Changing an antibody interface against an OmpR/PhoB-type domain

The target was an OmpR/PhoB-type domain-containing protein from a Gammaproteobacteria bacterium: MTENAQQCSEWKDVKIDHRSRRVYCCFREIAISPREYRILELLIKNPGKVFSREEIITSVWGKKVHIGSRVIDVYVRRLRKALNSNNSCQFGIRTARSFGYSIDYIK

The starting binder was an antibody Fv: VH: EVQLVESGGGLVQPGGSLRLSCAASGFTSGDYAMHWVRQAPGKGLEWVGWIYPDWGRTNYADSVKGRFTISADTSKNTAYLQMNSLRAEDTAVYYCARNDEELALLNGADYLPHYWGQGTLVTVSS VL: DIQMTQSPSSLSASVGDRVTITCRASQDINSLLAWYQQKPGKAPKLLIYSASSLQSGVPSRFSGSGSGTDFTLTISSLQPEDFATYYCQQYFSPRVTFGQGTKVEIK

This is the structural model for those sequences.
């Protein structure tokens, strides 16, 4: 192996190929933006962990970016739609009201 | 200041090929989306596809998928549209357009064609 | 793909008229909708983004409203330079789509 475990990240029916920057849900490739990709990457590496909006901004945008934390809500809504485009998948981004977002099974 | 200039349009026979260029200037660095949008004579706007050059990902409308390829040369700040197996219905003015990185950051405008070039005409006829 | 349906397809109006154009999305696009103006032989010009945010340099007689699936562009007092074709466009999906256009003509 010329690469370590970070070549791919996989959780349930979601797979990220970090070299090609391709995302698959239920074996179908989905199209997302670079920032949606980075948000998904963060969440899928820590399934079930709740990230605050500020933590997501710091991880994806960087520590010195002055943006409103609610922009994360726009990206999460779009990412949810991309992940849910195939109804056979039973996973999603969960809202932990007042705390932030995580990825887990919908149930 | 911010400019997009298309070139490479012209007359081509059905089944032929043509490559369009979109040269960008006046933009800051960053990963951005470059779109191709076309407009047939007397018709509305039709999105063709986009590329994120630094990220290396593309997306295409179904009407062109498999026939058209979008690529970019980031060192020249230029995107390309390679059109193969051209058909009469591909006759259109082809625009390139680019998102605005700040609006993408602040408002989720990742896929918004914000800045537009002047267009280049492609005519597919015998 | 998300279908965008504009109404009307064309209209005739006089200088000073209030003009309203509607755009309906086939699914919820939040507020990720833009309006463009296009004059013959010219590239489209962005008027409004995020459903209601006026692009820099666009006259204040232009306004947009709506969210979800139903959106409106309003020109409060039509001017001679406003005779053009107007397009709505959603950017919620990575597969961008435009409305069919509304031609605004001199009565």
């Amino acid at each position: 192996m010329t690469e370590n475990a970070q070549q791919c990240s996989e959780w349930k029916d979601v797979k990220i190929d970090h070299r090609s920057r391709r995302v698959y849900c239920c074996f179908r490739e989905i199209a997302i933006s670079p920032r949606e990709y980075r948000i998904l990457e963060l969440l899928i590496k820590n399934p079930g962990k709740v990230f605050s909006r500020e933590e997501i901004i710091t991880s994806v945008w960087g520590k010195k970016v002055h943006i409103g934390s609610r922009v994360i809500d726009v990206y999460v809504r779009r990412l949810r739609k991309a992940l849910n485009s195939n109804n056979s998948c039973q996973f999603g981004i969960r809202t932990a009201r007042s705390f932030g977002y995580s990825i887990d099974y919908i149930k | 200041e911010v400019q997009l200039v298309e070139s490479g349009g012209g007359l081509v026979q059905p089944g032929g090929s043509l490559r369009l260029s979109c040269a960008a200037s006046g933009f800051t660095s960053g990963d951005y989306a470059m779109h191709w949008v076309r407009q047939a004579p007397g018709k509305g706007l039709e999105w063709v596809g986009w590329i994120y050059p630094d990220w290396g990902r593309t997306n295409y409308a179904d009407s062109v998928k498999g026939r058209f390829t979008i690529s970019a040369d980031t060192s020249k700040n230029t995107a390309y549209l390679q059109m193969n197996s051209l058909r009469a219905e591909d006759t259109a003015v082809y625009y390139c357009a680019r998102n605005d990185e700040e609006l993408a950051l602040l408002n989720g405008a990742d896929y918004l064609p914000h800045y537009w070039g002047q267009g280049t005409l492609v005519t597919v006829s015998s | 793909d998300i279908q965008m349906t504009q109404s009307p397809s064309s209209l005739s109006a006089s200088v000073g008229d209030r003009v309203t154009i509607t755009c309906r999305a086939s699914q919820d696009i939040n507020s990720l909708l833009a309006w463009y103006q296009q004059k013959p032989g010219k590239a489209p010009k962005l008027l409004i983004y995020s459903a209601s945010s006026l692009q820099s340099g666009v006259p204040s007689r232009f306004s947009g409203s709506g969210s979800g699936t139903d959106f409106t562009l309003t020109i409060s007092s039509l001017q001679p330079e406003d005779f053009a074709t107007y397009y709505c466009q959603q950017y919620f999906s990575p597969r961008v789509t435009f409305g069919q256009g509304t031609k605004v003509e001199i009565k």

The site was largely helical and rich in arginine, spanning target S33 to R38 and V71 to K81 along with nearby loops. Heavy-chain CDR-H3 supplied much of the hydrogen bonding, CDR-H2 set aromatic rings against target P34, and the light chain met target V74, R77, R78 and K81. Residues are numbered sequentially along each chain. All structures and binding effects here are computed, and only experiments could confirm them.

The first variant, heavy-chain A104V in CDR-H3, was predicted to improve binding. Alanine had offered only a backbone hydrogen bond to target Y75. Valine kept it and also reached target R35, probably because its branched side chain could cover more of the arginine. Light-chain Y91 gained a backbone hydrogen bond to target R78. This variant became the parent sequence, the reference for further changes.

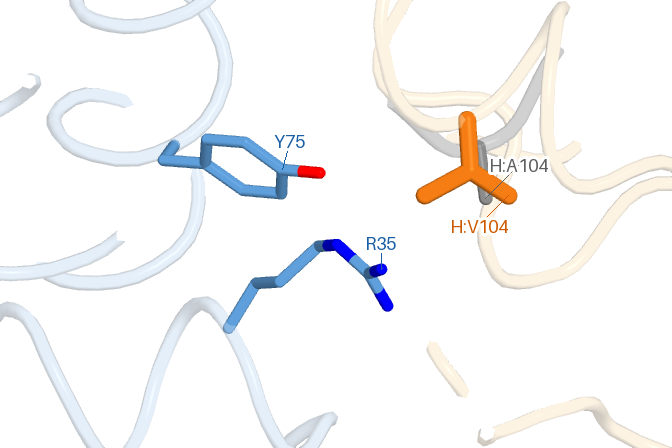
Heavy-chain A104V near target R35 and Y75, with the old side chain gray, the new one orange and target residues blue. The close-ups each come from a single predicted structure, whose polar contacts are dashed; the text counts only contacts that most of the models share.

Heavy-chain Y52N and Y111L together had a strongly negative predicted effect. Y52 in CDR-H2 had rested on target P34, while Y111 in CDR-H3 had lain against target S33 and R78 and hydrogen-bonded to E36 and the S33 backbone. Both rings were removed, and leucine has no hydrogen-bonding side chain. No reliable pose emerged, and neither change could be singled out.

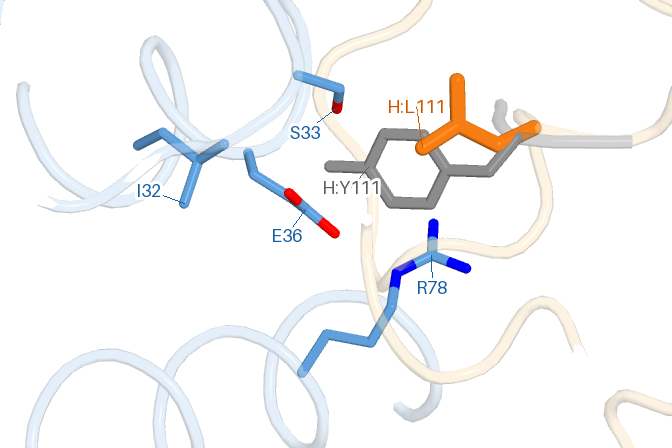
Heavy-chain Y111L, overlaid on the parent pose, with target S33, E36 and R78.

With heavy-chain G108A and light-chain L32I and P94M, the modelled interaction got weaker. A108 in CDR-H3 kept the backbone hydrogen bond to target R78 and added contact with V74 and Y75. I32 in CDR-L1 still met target V74, and M94 in CDR-L3 reached target I32 and A82, where proline had only grazed A31. Other contacts formed too, although light-chain F92 lost touch with target R78. The mostly added contacts did not explain the decline, and the parent sequence was retained.

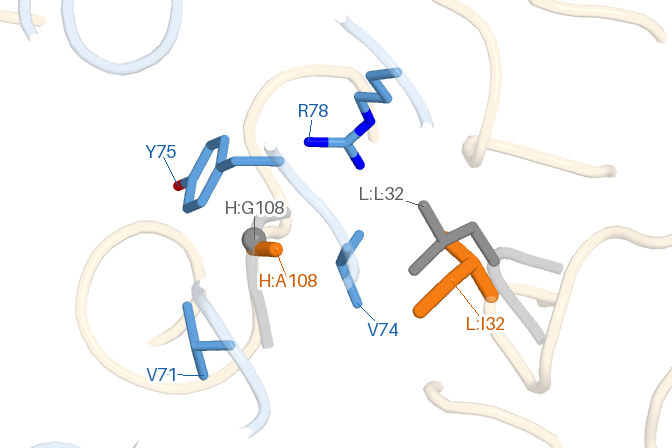
Heavy-chain G108A and light-chain L32I near target V74, Y75 and R78.

Three CDR-H3 changes, heavy-chain L105Y, D110S and Y111I, were predicted to impair binding severely. L105 had touched target V65, and D110 had formed a salt bridge with target R78 and hydrogen bonds to S33 and Y75. Serine removed that charge while isoleucine removed the neighbouring tyrosine's hydroxyl. This combined loss of polar groups may explain why the variant could not be placed with confidence.

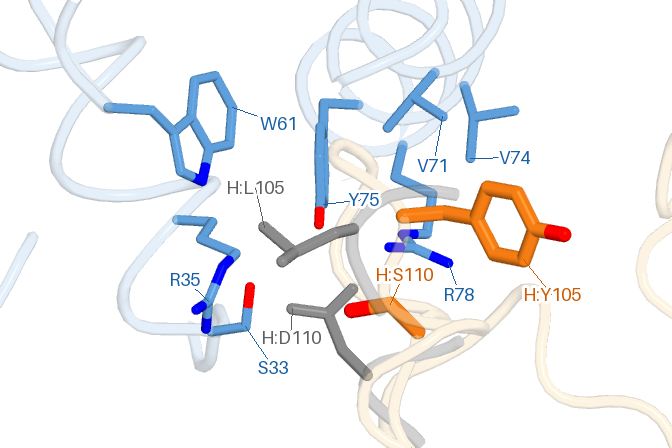
Heavy-chain L105Y and D110S, overlaid on the parent pose, with target S33, W61, Y75 and R78.

For heavy-chain G108N alone, the predicted effect was strongly negative. Glycine had bonded to target R78 through its backbone, and with asparagine there was no dependable pose. Glycine takes little space and allows backbone angles that other residues resist, so crowding or loop strain was a plausible cause.

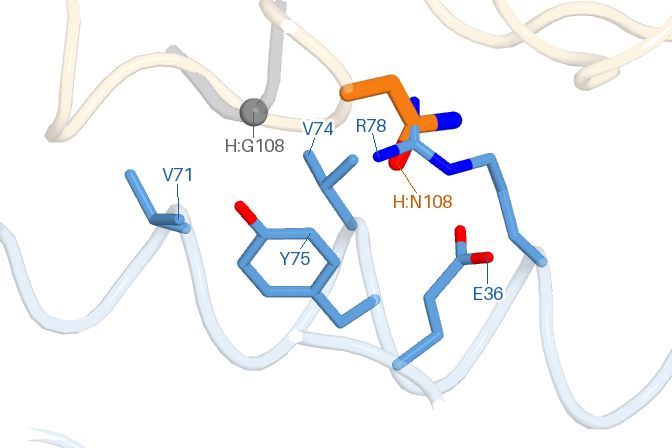
Heavy-chain G108N, overlaid on the parent pose, with target V74, Y75 and R78.

When heavy-chain V104G was paired with light-chain L32K, the modelled interaction became much weaker and the pose uncertain. Glycine gave up the side chain that had met target R35. Lysine replaced a hydrophobic contact with target V74 by a positive charge close to R78, where repulsion would be expected. Either change could have contributed.

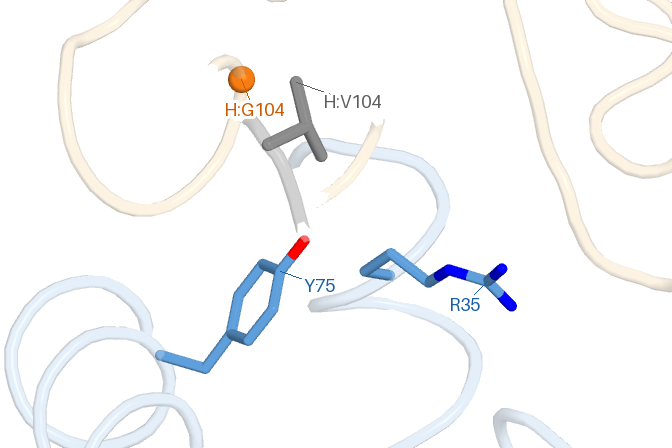
Heavy-chain V104G with target R35 and Y75.

Heavy-chain G108R with light-chain L32T was predicted to impair binding greatly, and no convincing complex formed. Arginine put bulk and like charge where glycine had bonded to target R78, while threonine offered less hydrophobic surface to target V74. The result fitted a tight space at heavy-chain 108 without isolating it.

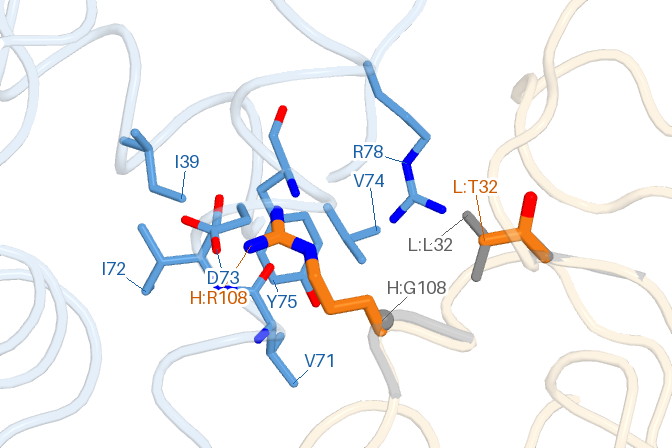
Heavy-chain G108R and light-chain L32T, overlaid on the parent pose, with target V71, V74, Y75 and R78.

The predicted effect of heavy-chain W55N and D110N was strongly negative. The broad ring of W55 in CDR-H2 had covered target R21, P34 and Y37, an area asparagine is too small to span. At heavy-chain 110, asparagine preserved the shape of aspartate but lacked the charge for a salt bridge with target R78. The pose was unresolved, and the two losses could not be separated.

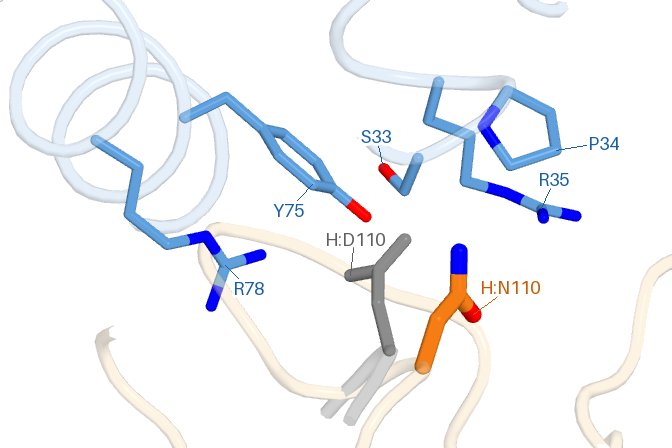
Heavy-chain D110N, overlaid on the parent pose, with target S33, Y75 and R78.

Heavy-chain L106Q and N107H, both in CDR-H3, made the modelled interaction stronger. L106 had only brushed target H66 and V71, whereas glutamine hydrogen-bonded to the backbone of H66 and G68 and lay against I67. Its amide appeared well suited to this loop's available backbone groups. H107, like asparagine, scarcely reached target V71 and V74, so the contacts pointed to Q106, although it was not tested alone.

The gain came despite lost bonds from heavy-chain V104 to target Y75, light-chain D28 to target R77 and light-chain Y91 to target R78. This variant became the parent sequence.

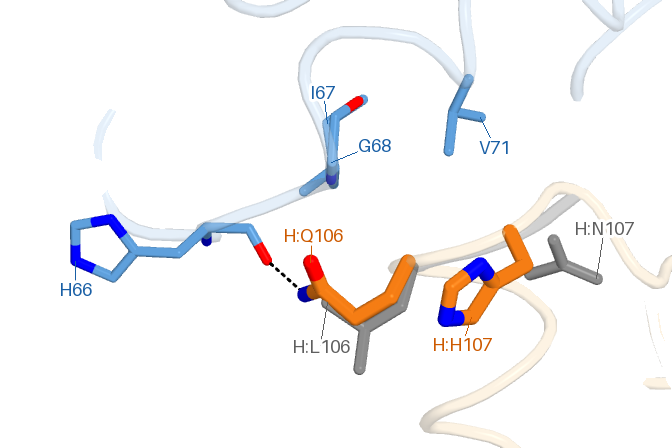
Heavy-chain L106Q and N107H with target H66, I67, G68 and V71.

Combining heavy-chain G108S and D110Y was predicted to impair binding sharply. Both original residues had engaged target R78, one through its backbone and one through its charge. Serine added a side chain, and tyrosine put a large neutral ring where aspartate had fitted among target S33, Y75 and R78. Crowding and the lost charge were both plausible reasons for the lack of a credible pose.

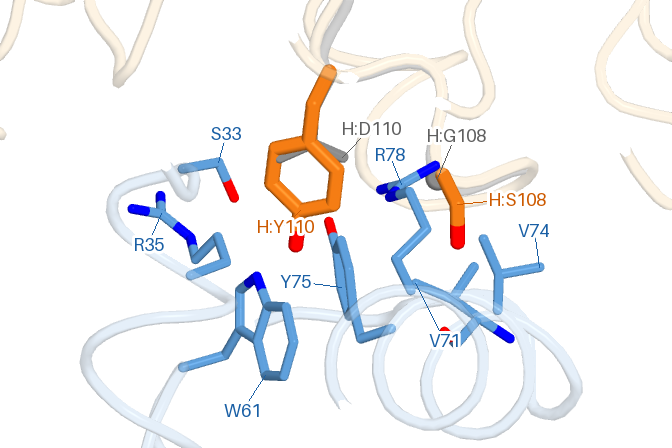
Heavy-chain D110Y and G108S, overlaid on the parent pose, with target S33, R35, Y75 and R78.

The single change heavy-chain R57Q in CDR-H2 had a negative predicted effect. Arginine had formed a salt bridge with target E29 while lying against the like-charged R22. Glutamine instead hydrogen-bonded to the backbone of target S20 and R21. Those bonds and the relief of repulsion apparently did not make up for the lost contacts, so R57 stayed.

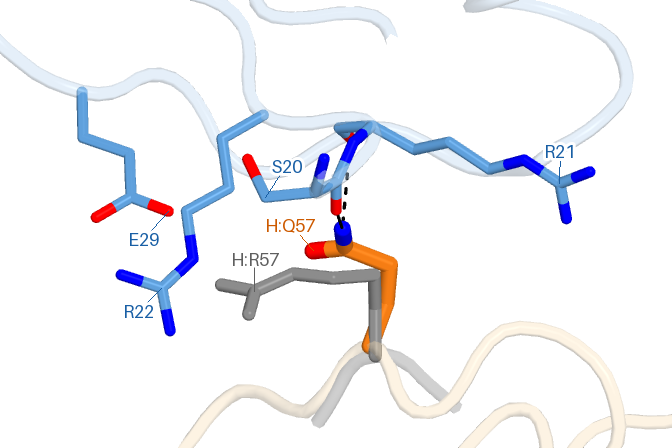
Heavy-chain R57Q with target S20, R21, R22 and E29.

The modelled interaction got weaker with heavy-chain Q106L and light-chain L32D. Leucine lost the hydrogen bonds to the backbone of target H66 and G68. D32 traded leucine's contact with target V74 and R78 for a salt bridge to R78. Elsewhere, heavy-chain V104 regained its bond to target Y75, but heavy-chain R57 lost its bridge to target E29. The decline was consistent with a useful role for Q106, but left the value of D32 open. Neither change was kept.

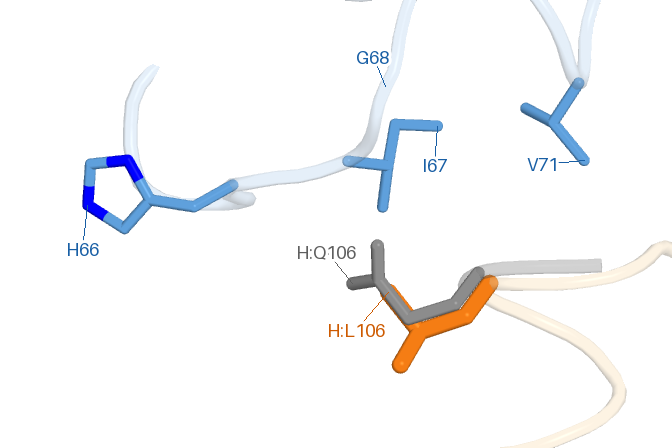
Heavy-chain Q106L with target H66, I67, G68 and V71.

For heavy-chain Y52M and Y111R with light-chain Q27E, the predicted effect was strongly negative. Y52 had contacted target S33 and P34, and Y111 had bonded to S33 and E36. Arginine might pair with E36, but would also bring positive charge near target R78. Q27 in CDR-L1 had only skimmed target K81. No trustworthy pose showed whether glutamate could use that lysine, and the causes remained entangled.

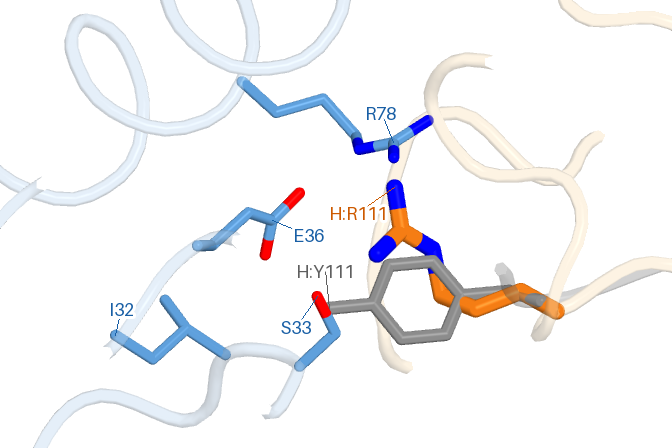
Heavy-chain Y111R, overlaid on the parent pose, with target S33, E36 and R78.

Heavy-chain W55N and Y111I left the modelled interaction far weaker, with no settled pose. In this parent sequence, W55 covered target R21, I32, S33, P34 and Y37, and Y111 also met S33. Replacing both rings probably removed too much of the cover around that segment, along with the tyrosine's hydrogen bonds.

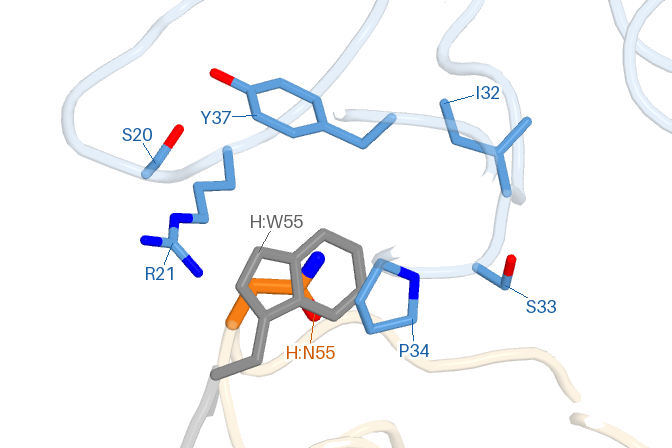
Heavy-chain W55N with target R21, S33, P34 and Y37.

On its own, heavy-chain D110L was predicted to impair binding severely, and the variant found no reliable placement. Leucine is close to aspartate in size, but its side chain can neither hydrogen-bond to target S33 and Y75 nor pair with R78. This isolated change suggested that the pocket needed the carboxylate, in keeping with the variants containing serine, asparagine or tyrosine there.

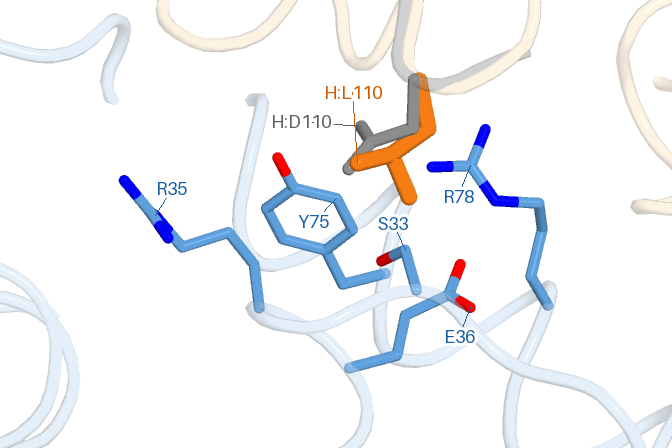
Heavy-chain D110L, overlaid on the parent pose, with target S33, Y75 and R78.

With light-chain L32F, the modelled interaction became much weaker. Phenylalanine still touched target V74 but lost leucine's contact with R78, and heavy-chain Q106 lost its bond to the target H66 backbone. The rigid ring may have shifted the interface, although these modest losses did not fully explain so large an effect.

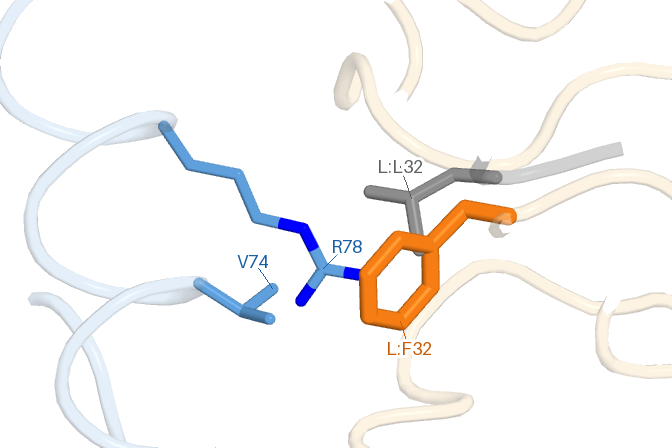
Light-chain L32F with target V74 and R78.

Heavy-chain R57T and N99E with light-chain L32D had a positive predicted effect. N99 in CDR-H3 had made no steady contact, but glutamate formed a salt bridge with target R35, as heavy-chain D110 now also did. Light-chain D32 again exchanged hydrophobic contact for a bridge to target R78. T57 gave up the contacts with target E29 and R22 and only grazed S20 and R21. Heavy-chain W50 and N59 gained contact with target A31, while heavy-chain Y111 lost contact with target R78. Better charge matching on this basic surface was a likely explanation, though no single change could be credited. All three were kept.

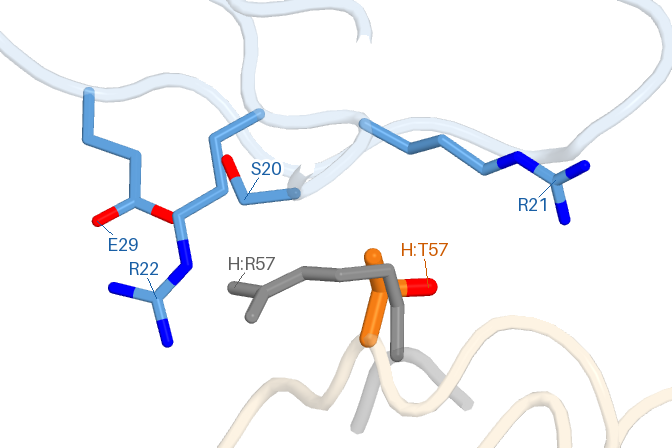
Heavy-chain R57T with target S20, R21, R22 and E29.

That variant was the best overall, carrying heavy-chain R57T, N99E, A104V, L106Q and N107H and light-chain L32D. It was predicted to bind far better than the starting design, with moderate confidence in the modelled interface. Its sequence was: VH: EVQLVESGGGLVQPGGSLRLSCAASGFTSGDYAMHWVRQAPGKGLEWVGWIYPDWGTTNYADSVKGRFTISADTSKNTAYLQMNSLRAEDTAVYYCAREDEELVLQHGADYLPHYWGQGTLVTVSS VL: DIQMTQSPSSLSASVGDRVTITCRASQDINSDLAWYQQKPGKAPKLLIYSASSLQSGVPSRFSGSGSGTDFTLTISSLQPEDFATYYCQQYFSPRVTFGQGTKVEIK

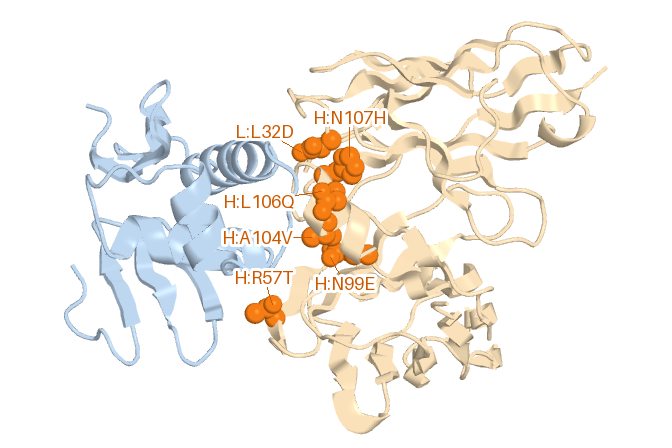
The final complex, with the target pale blue, the binder pale orange and side chains that differ from the start as orange spheres.

For this target, the predictions favored acidic side chains facing R35 and R78. Heavy-chain D110 was central, with heavy-chain E99 and light-chain D32 supported only as part of a combination. They also favored glycine at heavy-chain 108, valine at heavy-chain 104 against target R35, and glutamine at heavy-chain 106 for the backbone around target H66. Aromatic heavy-chain Y52, W55 and Y111 covered the segment around target S33 and P34 and seemed best retained, although none was changed alone. Light-chain F92 remained against target R77, R78 and K81.

The predictions disfavored removing the charge at heavy-chain 110, enlarging heavy-chain 108, and placing phenylalanine at light-chain 32 or glutamine at heavy-chain 57. Every variant that added positive charge near target R78 also fared poorly, though always alongside other changes.